The starting design is a nanobody modelled against a death-on-curing family toxin from a type II toxin-antitoxin system of Methanoregula sp. All structures and outcomes here are computed rather than measured, so every statement about binding is a prediction.

Target sequence: MSDLSVERVVVIHNDIIEEYGGERGVRDLATIENLIYYRLDCKGTIFYKASIVLHSICTEHPFIDGNKRTAFVVADNLLKDGGYCIQTSNDEVVKFMLEVAQYTHTIASVEKWIKENAFLQTA

Starting nanobody sequence: QVQLQESGGGLVQPGGSLRLSCAASGSINSGDMVGWYRQAPGKQREPVAISSPGGKTSYAEPVKGRFTISRDNAQNKVYLQMNSLKPEDTAVYYCWLLGSTGSTGSWGQGTQVTVSS

Modelled complex:
Amino acid sequence: MSDLSVERVVVIHNDIIEEYGGERGVRDLATIENLIYYRLDCKGTIFYKASIVLHSICTEHPFIDGNKRTAFVVADNLLKDGGYCIQTSNDEVVKFMLEVAQYTHTIASVEKWIKENAFLQTA
Amino acid sequence: QVQLQESGGGLVQPGGSLRLSCAASGSINSGDMVGWYRQAPGKQREPVAISSPGGKTSYAEPVKGRFTISRDNAQNKVYLQMNSLKPEDTAVYYCWLLGSTGSTGSWGQGTQVTVSS
Repeated sequence: MSDLSVERVVVIHNDIIEEYGGERGVRDLATIENLIYYRLDCKGTIFYKASIVLHSICTEHPFIDGNKRTAFVVADNLLKDGGYCIQTSNDEVVKFMLEVAQYTHTIASVEKWIKENAFLQTA
Repeated sequence: QVQLQESGGGLVQPGGSLRLSCAASGSINSGDMVGWYRQAPGKQREPVAISSPGGKTSYAEPVKGRFTISRDNAQNKVYLQMNSLKPEDTAVYYCWLLGSTGSTGSWGQGTQVTVSS
């Protein structure tokens, strides 16, 4: 089972809002709970689980603000639990997250993008 | 369901080199992630090197600069060139392939590498 929890997701959101602005808050706690307790309770690799997290938070908007950035940071944190990280330019991250937010990606295409940009953590 | 078989392990002196090969029973596609993991006695299996879709590679810190992963998709093979071997590199080395979304990936049976001082 991953170390990702509802509390950890909310803490990441709070940190994102503190750093980048916007309105703090959970709009739909049930979405976060379903993600953590049911959707991530599956057999896939950390890459698949990260794709579920990224896609769910980005498209289902469980937070008032900061859903795109929170989605990316939570997914990257989950990869780090497995010894990986996403490593690409900030411009590419922004472009991709906008595409996901516009409903142009599936969980499968998000997993493909994550695999293309996954690196082993250094030091 | 792709089956993987490693070869090329063995006993080598410190400072020596080995080249591991991994033969896949099915196609390795450009969109697949492939890699090598290792497991030393009493330790958890750890990633060593990966080749991401699109040709990017990355390495665990202890092996950076000494190990090189490569892939030959046409021959359904993955390689790990291991240079400047150290006793700390002693482990069973596993080939790994992740192709299908949502899958757990495919693992080889492992090949023993022993670096004796």

Residues are numbered sequentially along each chain, not by an antibody scheme. The nanobody's CDR2 lies along the target's strand from Ala118 to Leu120 and the helix just before it. CDR3 reaches the target's Phe47, Glu111 and Lys115, and the loop around Thr45. From CDR1, Met33 rests on the target's Phe47 and Lys115, while framework residues Tyr37 and Pro47 meet its Tyr84 and Leu120, respectively.

The first variant puts isoleucine in place of Ser52 and leucine in place of Ser58, both in CDR2. It underperforms the start by a wide margin in silico, with no reliable pose. The serines hydrogen-bond to the target's backbone, Ser52 at Ala118 and Ser58 at Leu120. Hydrocarbon side chains cannot do this, which may explain the loss, though the two mutations cannot be judged separately.

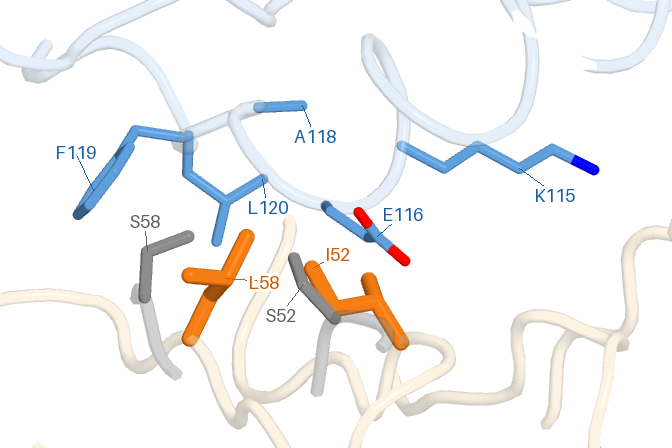
Isoleucine at 52 and leucine at 58 near the target's Ala118, Phe119 and Leu120, with old side chains gray, new ones orange and target residues blue. Here and below, any dashes link polar atoms that lie close in one sampled model; only those that persist from model to model count as bonds in the text.

Threonine in place of Ser58, on its own, also underperforms heavily, and the model cannot place the nanobody with confidence. Threonine keeps a hydroxyl but adds a methyl group. Since the serine lies against the target's Phe119 while bonding to Leu120, the site may be too tight for a branched side chain.

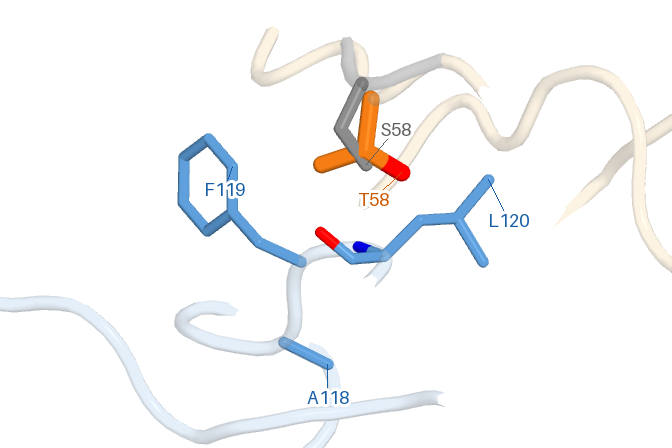
Threonine at 58, overlaid on the earlier pose beside the target's Ala118, Phe119 and Leu120.

With tyrosine in place of Pro53, the variant falls far below the start and has no dependable pose. This CDR2 proline nestles against the target's helical Lys115 and Glu116. A large aromatic ring probably fits poorly there, and the loop also loses proline's rigidity.

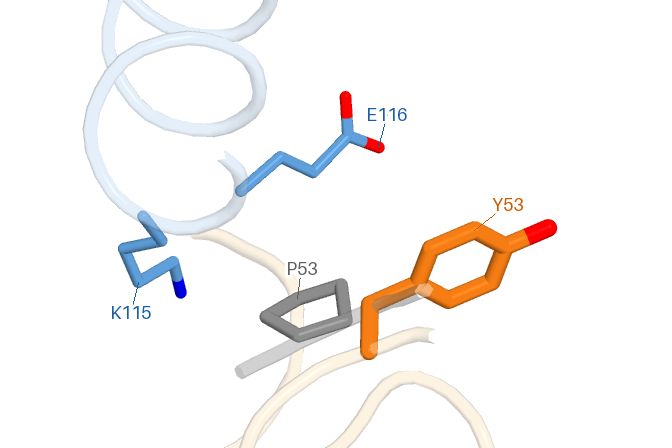
Tyrosine at 53 with the target's Lys115 and Glu116.

Histidine in place of Ser103, in CDR3, outperforms the start in silico. The serine only grazes the target's Gly44 and Thr45. Histidine lies against Tyr48, hydrogen-bonds to Glu111 and forms a backbone-to-backbone bond with Thr45. Its ring offers both a flat face and polar nitrogens, which suits neighbouring aromatic and acidic residues.

The rest of the loop adjusts: the backbones of Ser100 and Gly102 now bond to the target's Lys115, while Gly102 releases Glu111 and Thr101 leaves Ala108. This variant becomes the best design so far.

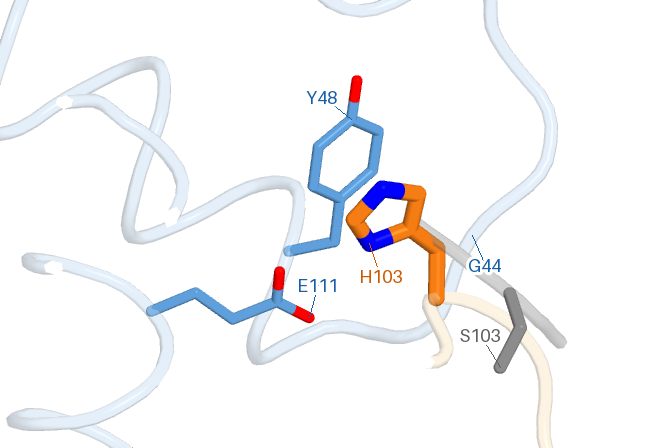
Histidine at 103 among the target's Gly44, Tyr48 and Glu111.

The next variant combines aspartate in place of Ser58 with lysine in place of Leu98. It underperforms the His103 design severely, and no trustworthy pose emerges. Leu98, in CDR3, sits against the target's Thr45, Phe47 and Lys115, so lysine would bring a positive charge to a largely nonpolar contact beside another lysine. Aspartate, meanwhile, normally cannot donate a hydrogen bond as serine can. Either mutation could be responsible.

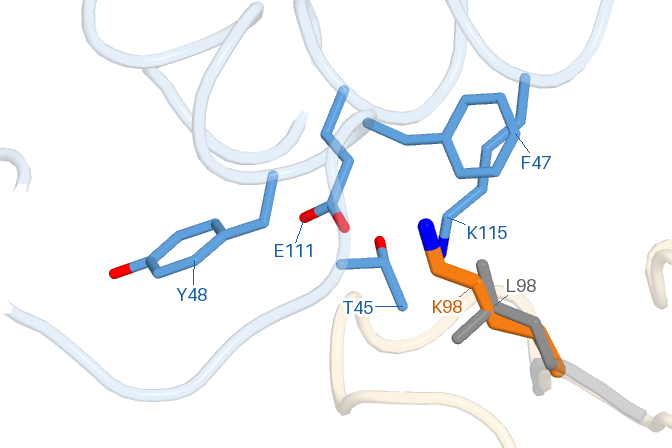
Lysine at 98, overlaid on the earlier pose near the target's Thr45, Phe47 and Lys115.

Arginine in place of Gly54, in CDR2, performs about level with the best design so far. Glycine has no lasting contact with the target, whereas arginine leans on Glu116. However, the nanobody's Ser52 loses its bond to the Ala118 backbone, which may cancel the gain. Gly54 stays.

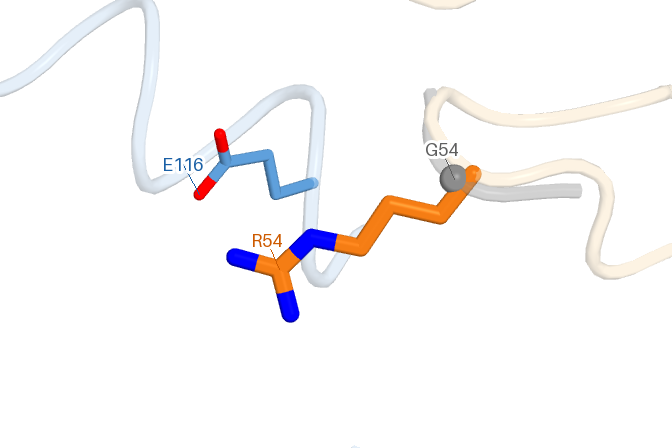
Arginine at 54 beside the target's Glu116.

Asparagine in place of Ser52, together with leucine in place of Gly99, outperforms the His103 design in silico. Asparagine preserves the hydrogen bond to the target's Ala118 backbone, and leucine, in CDR3, preserves glycine's backbone bond to Lys115. These unchanged contacts do not explain the gain, and neither mutation can take the credit alone. Both are carried forward in the new best design so far.

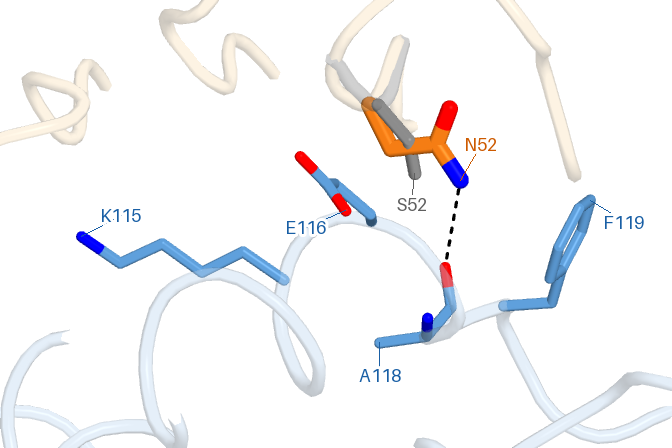
Asparagine at 52 with the target's Lys115, Glu116, Ala118 and Phe119.

Asparagine in place of Ser100 leaves the prediction essentially unchanged. Both residues bond to the target's Lys115 through their backbone, so the side chain plausibly matters little. The design keeps serine.

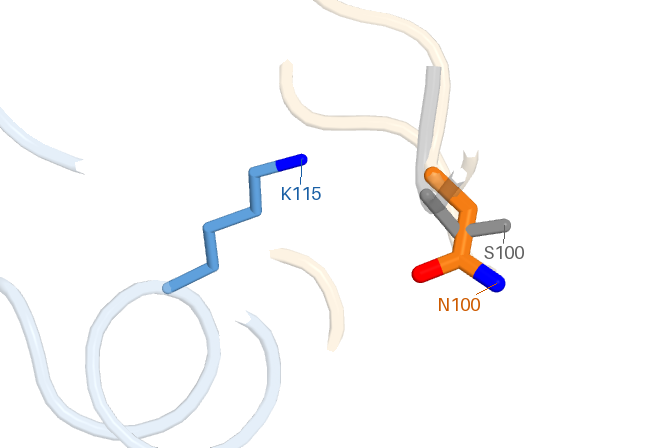
Asparagine at 100 near the target's Lys115.

With arginine in place of Gly102, the variant again roughly matches the best design so far. Glycine's backbone bond to the target's Lys115 disappears, as do those from Leu99 and Ser100, and arginine only brushes Glu111 and Lys115. That these losses cost so little suggests the bonds are not essential. The mutation is not kept.

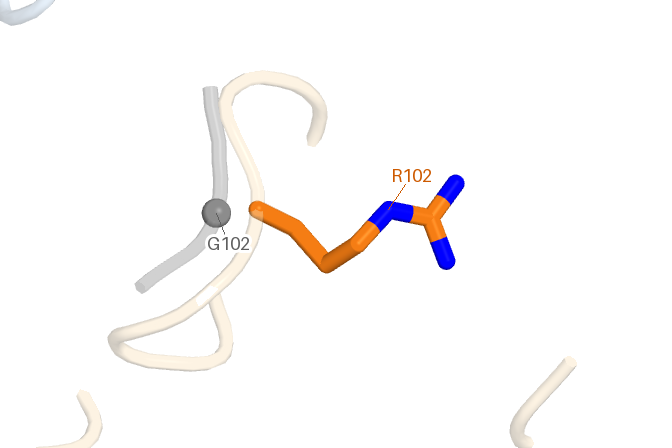
Arginine at 102, with no target residue close enough to be drawn.

Tryptophan in place of Leu99 makes no real difference in silico. The backbone bond to the target's Lys115 persists, and the nanobody's Met33 picks up a contact with that lysine. The large ring finds no partner of its own, which probably explains the tie, and leucine remains.

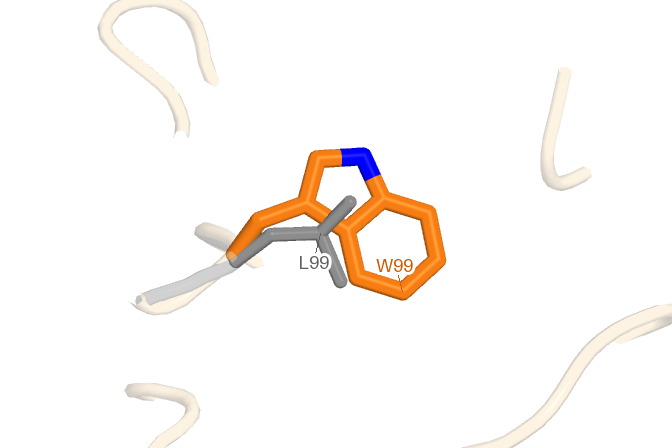
Tryptophan at 99, with no target residue within drawing range.

Pairing tyrosine in place of Pro53 with tryptophan in place of His103 underperforms drastically, leaving the pose uncertain. Tryptophan might crowd the space by the target's Tyr48 and Glu111 that histidine fills. Yet Tyr53 has already caused a large drop by itself, so this variant says little about tryptophan at 103.

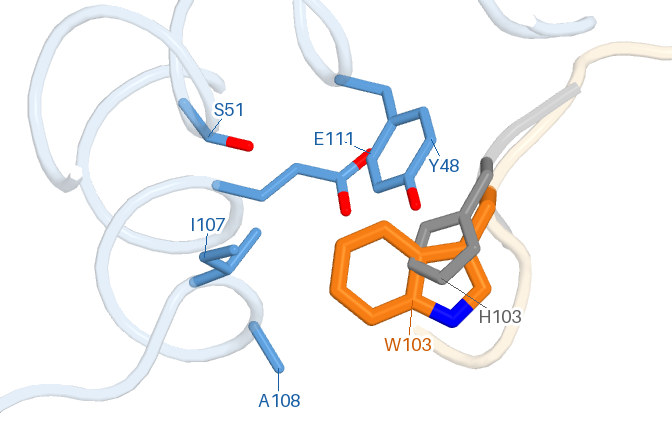
Tryptophan at 103, overlaid on the earlier pose near the target's Tyr48, Ile107 and Glu111.

Arginine in place of Gly54 returns, now in the design carrying Asn52 and Leu99, and it outperforms that design in silico. Where glycine has no steady partner, arginine both rests on the target's Glu116 and forms a salt bridge with it. This time residue 52 keeps its bond to Ala118. Asparagine, with its longer reach, may accommodate the arginine better than serine does, although Leu99 also differs between the two backgrounds. A neutral mutation can thus be worth revisiting once its neighbours change. Arg54 joins the best design so far.

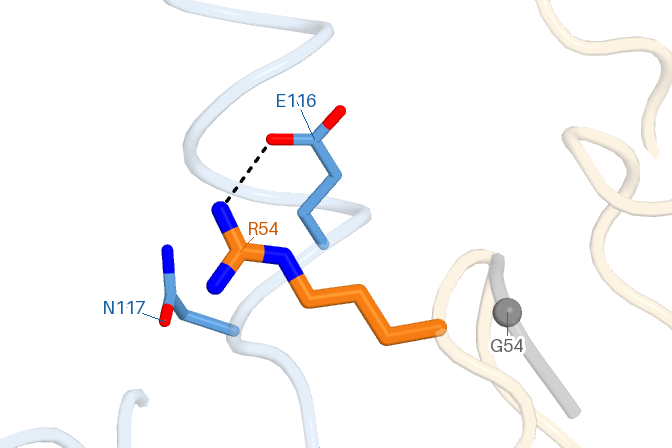
Arginine at 54 with the target's Glu116 and Asn117.

Arginine in place of Tyr59, in CDR2, comes out about even. Tyrosine only skims the target's Leu120 and Thr122, and arginine only skims Leu120. The position seems too peripheral for this swap to matter, and tyrosine is retained.

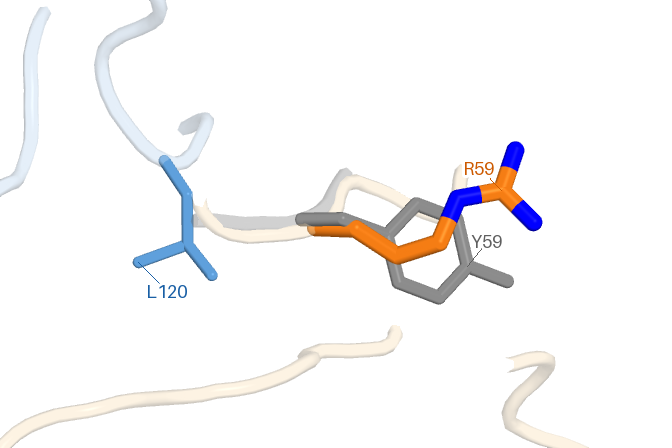
Arginine at 59 near the target's Leu120.

Alanine in place of His103 underperforms the best design so far. The contacts with the target's Tyr48 and Glu111 vanish, along with the backbone bond to Thr45 and the bond from Gly102 to Lys115. Like the original serine, alanine merely grazes Gly44 and Thr45, supporting the idea that the histidine ring anchors this part of CDR3.

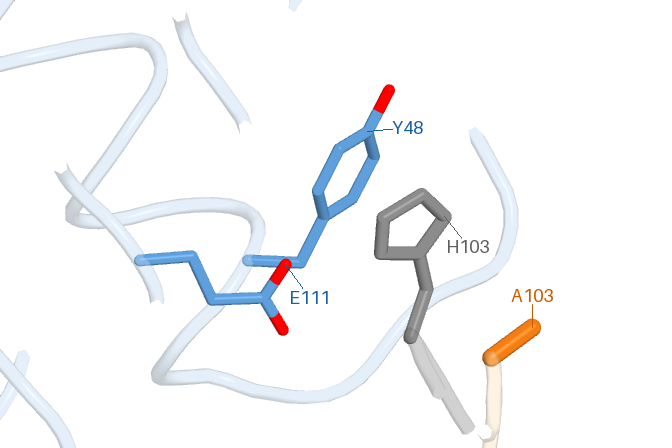
Alanine at 103 with the target's Tyr48 and Glu111.

The variant with tryptophan in place of Pro53 underperforms by a large margin. Tryptophan touches the target's Glu116 but gives up proline's contact with Lys115, a residue that Met33 now reaches. The neighbours suffer too: Arg54 loses its packing and salt bridge with Glu116, and Asn52 loses a bond it has in the best design so far, to the Glu116 backbone. As with tyrosine, a bulky ring here appears to disturb how CDR2 sits.

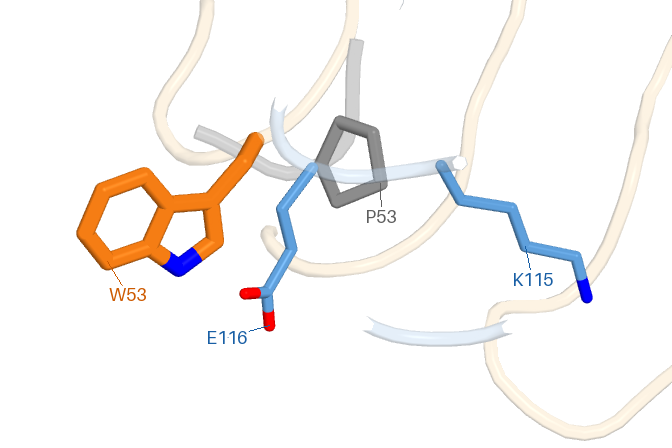
Tryptophan at 53 beside the target's Lys115 and Glu116.

Tyrosine in place of Met33, in CDR1, underperforms in silico. It keeps methionine's contact with the target's Phe47, reaches Lys115 and hydrogen-bonds to the Ala118 backbone. But Asn52 loses its own bond to Ala118, and Ser58 no longer packs against Leu120. Tyrosine seems to compete with CDR2 for the same strand, so its new contacts bring no net benefit.

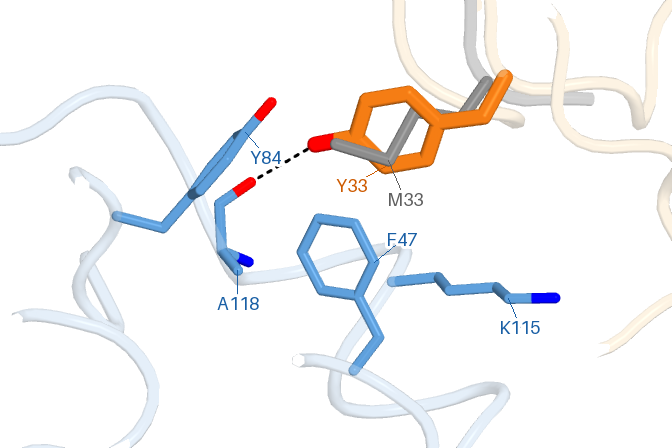
Tyrosine at 33 among the target's Phe47, Tyr84, Lys115 and Ala118.

The best design overall carries Asn52, Arg54, Leu99 and His103. It far outperforms the start in silico, and its interface is predicted with confidence.

Final nanobody sequence: QVQLQESGGGLVQPGGSLRLSCAASGSINSGDMVGWYRQAPGKQREPVAISNPRGKTSYAEPVKGRFTISRDNAQNKVYLQMNSLKPEDTAVYYCWLLLSTGHTGSWGQGTQVTVSS

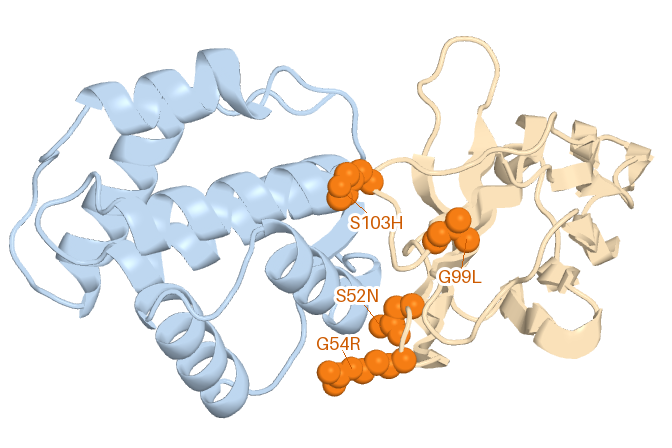
The final complex, with the target pale blue, the nanobody pale orange and the side chains that differ from the start as orange spheres.

Along the target's strand from Ala118 to Leu120, the predictions favor compact polar side chains that bond to its backbone: asparagine or serine at nanobody position 52, and serine at 58. Against the target's Lys115 and Glu116 they favor proline at 53, followed by arginine at 54, which helps in the design carrying Asn52 and Leu99. Histidine at 103 suits the target's Tyr48 and Glu111.

The modelled interface also rests on nonpolar packing, with the nanobody's Met33, Trp96 and Leu98 on the target's Phe47, and its Pro47 and Ile50 on Tyr84 and Leu120. Positions 59, 99, 100 and 102 tolerate the individual swaps tried. The predictions disfavor bulky aromatics at 53, tyrosine at 33, a small residue at 103 and even threonine at 58. Hydrocarbon side chains at 52 and 58, and charges at 58 and 98, also look risky, though these appear only in pairs.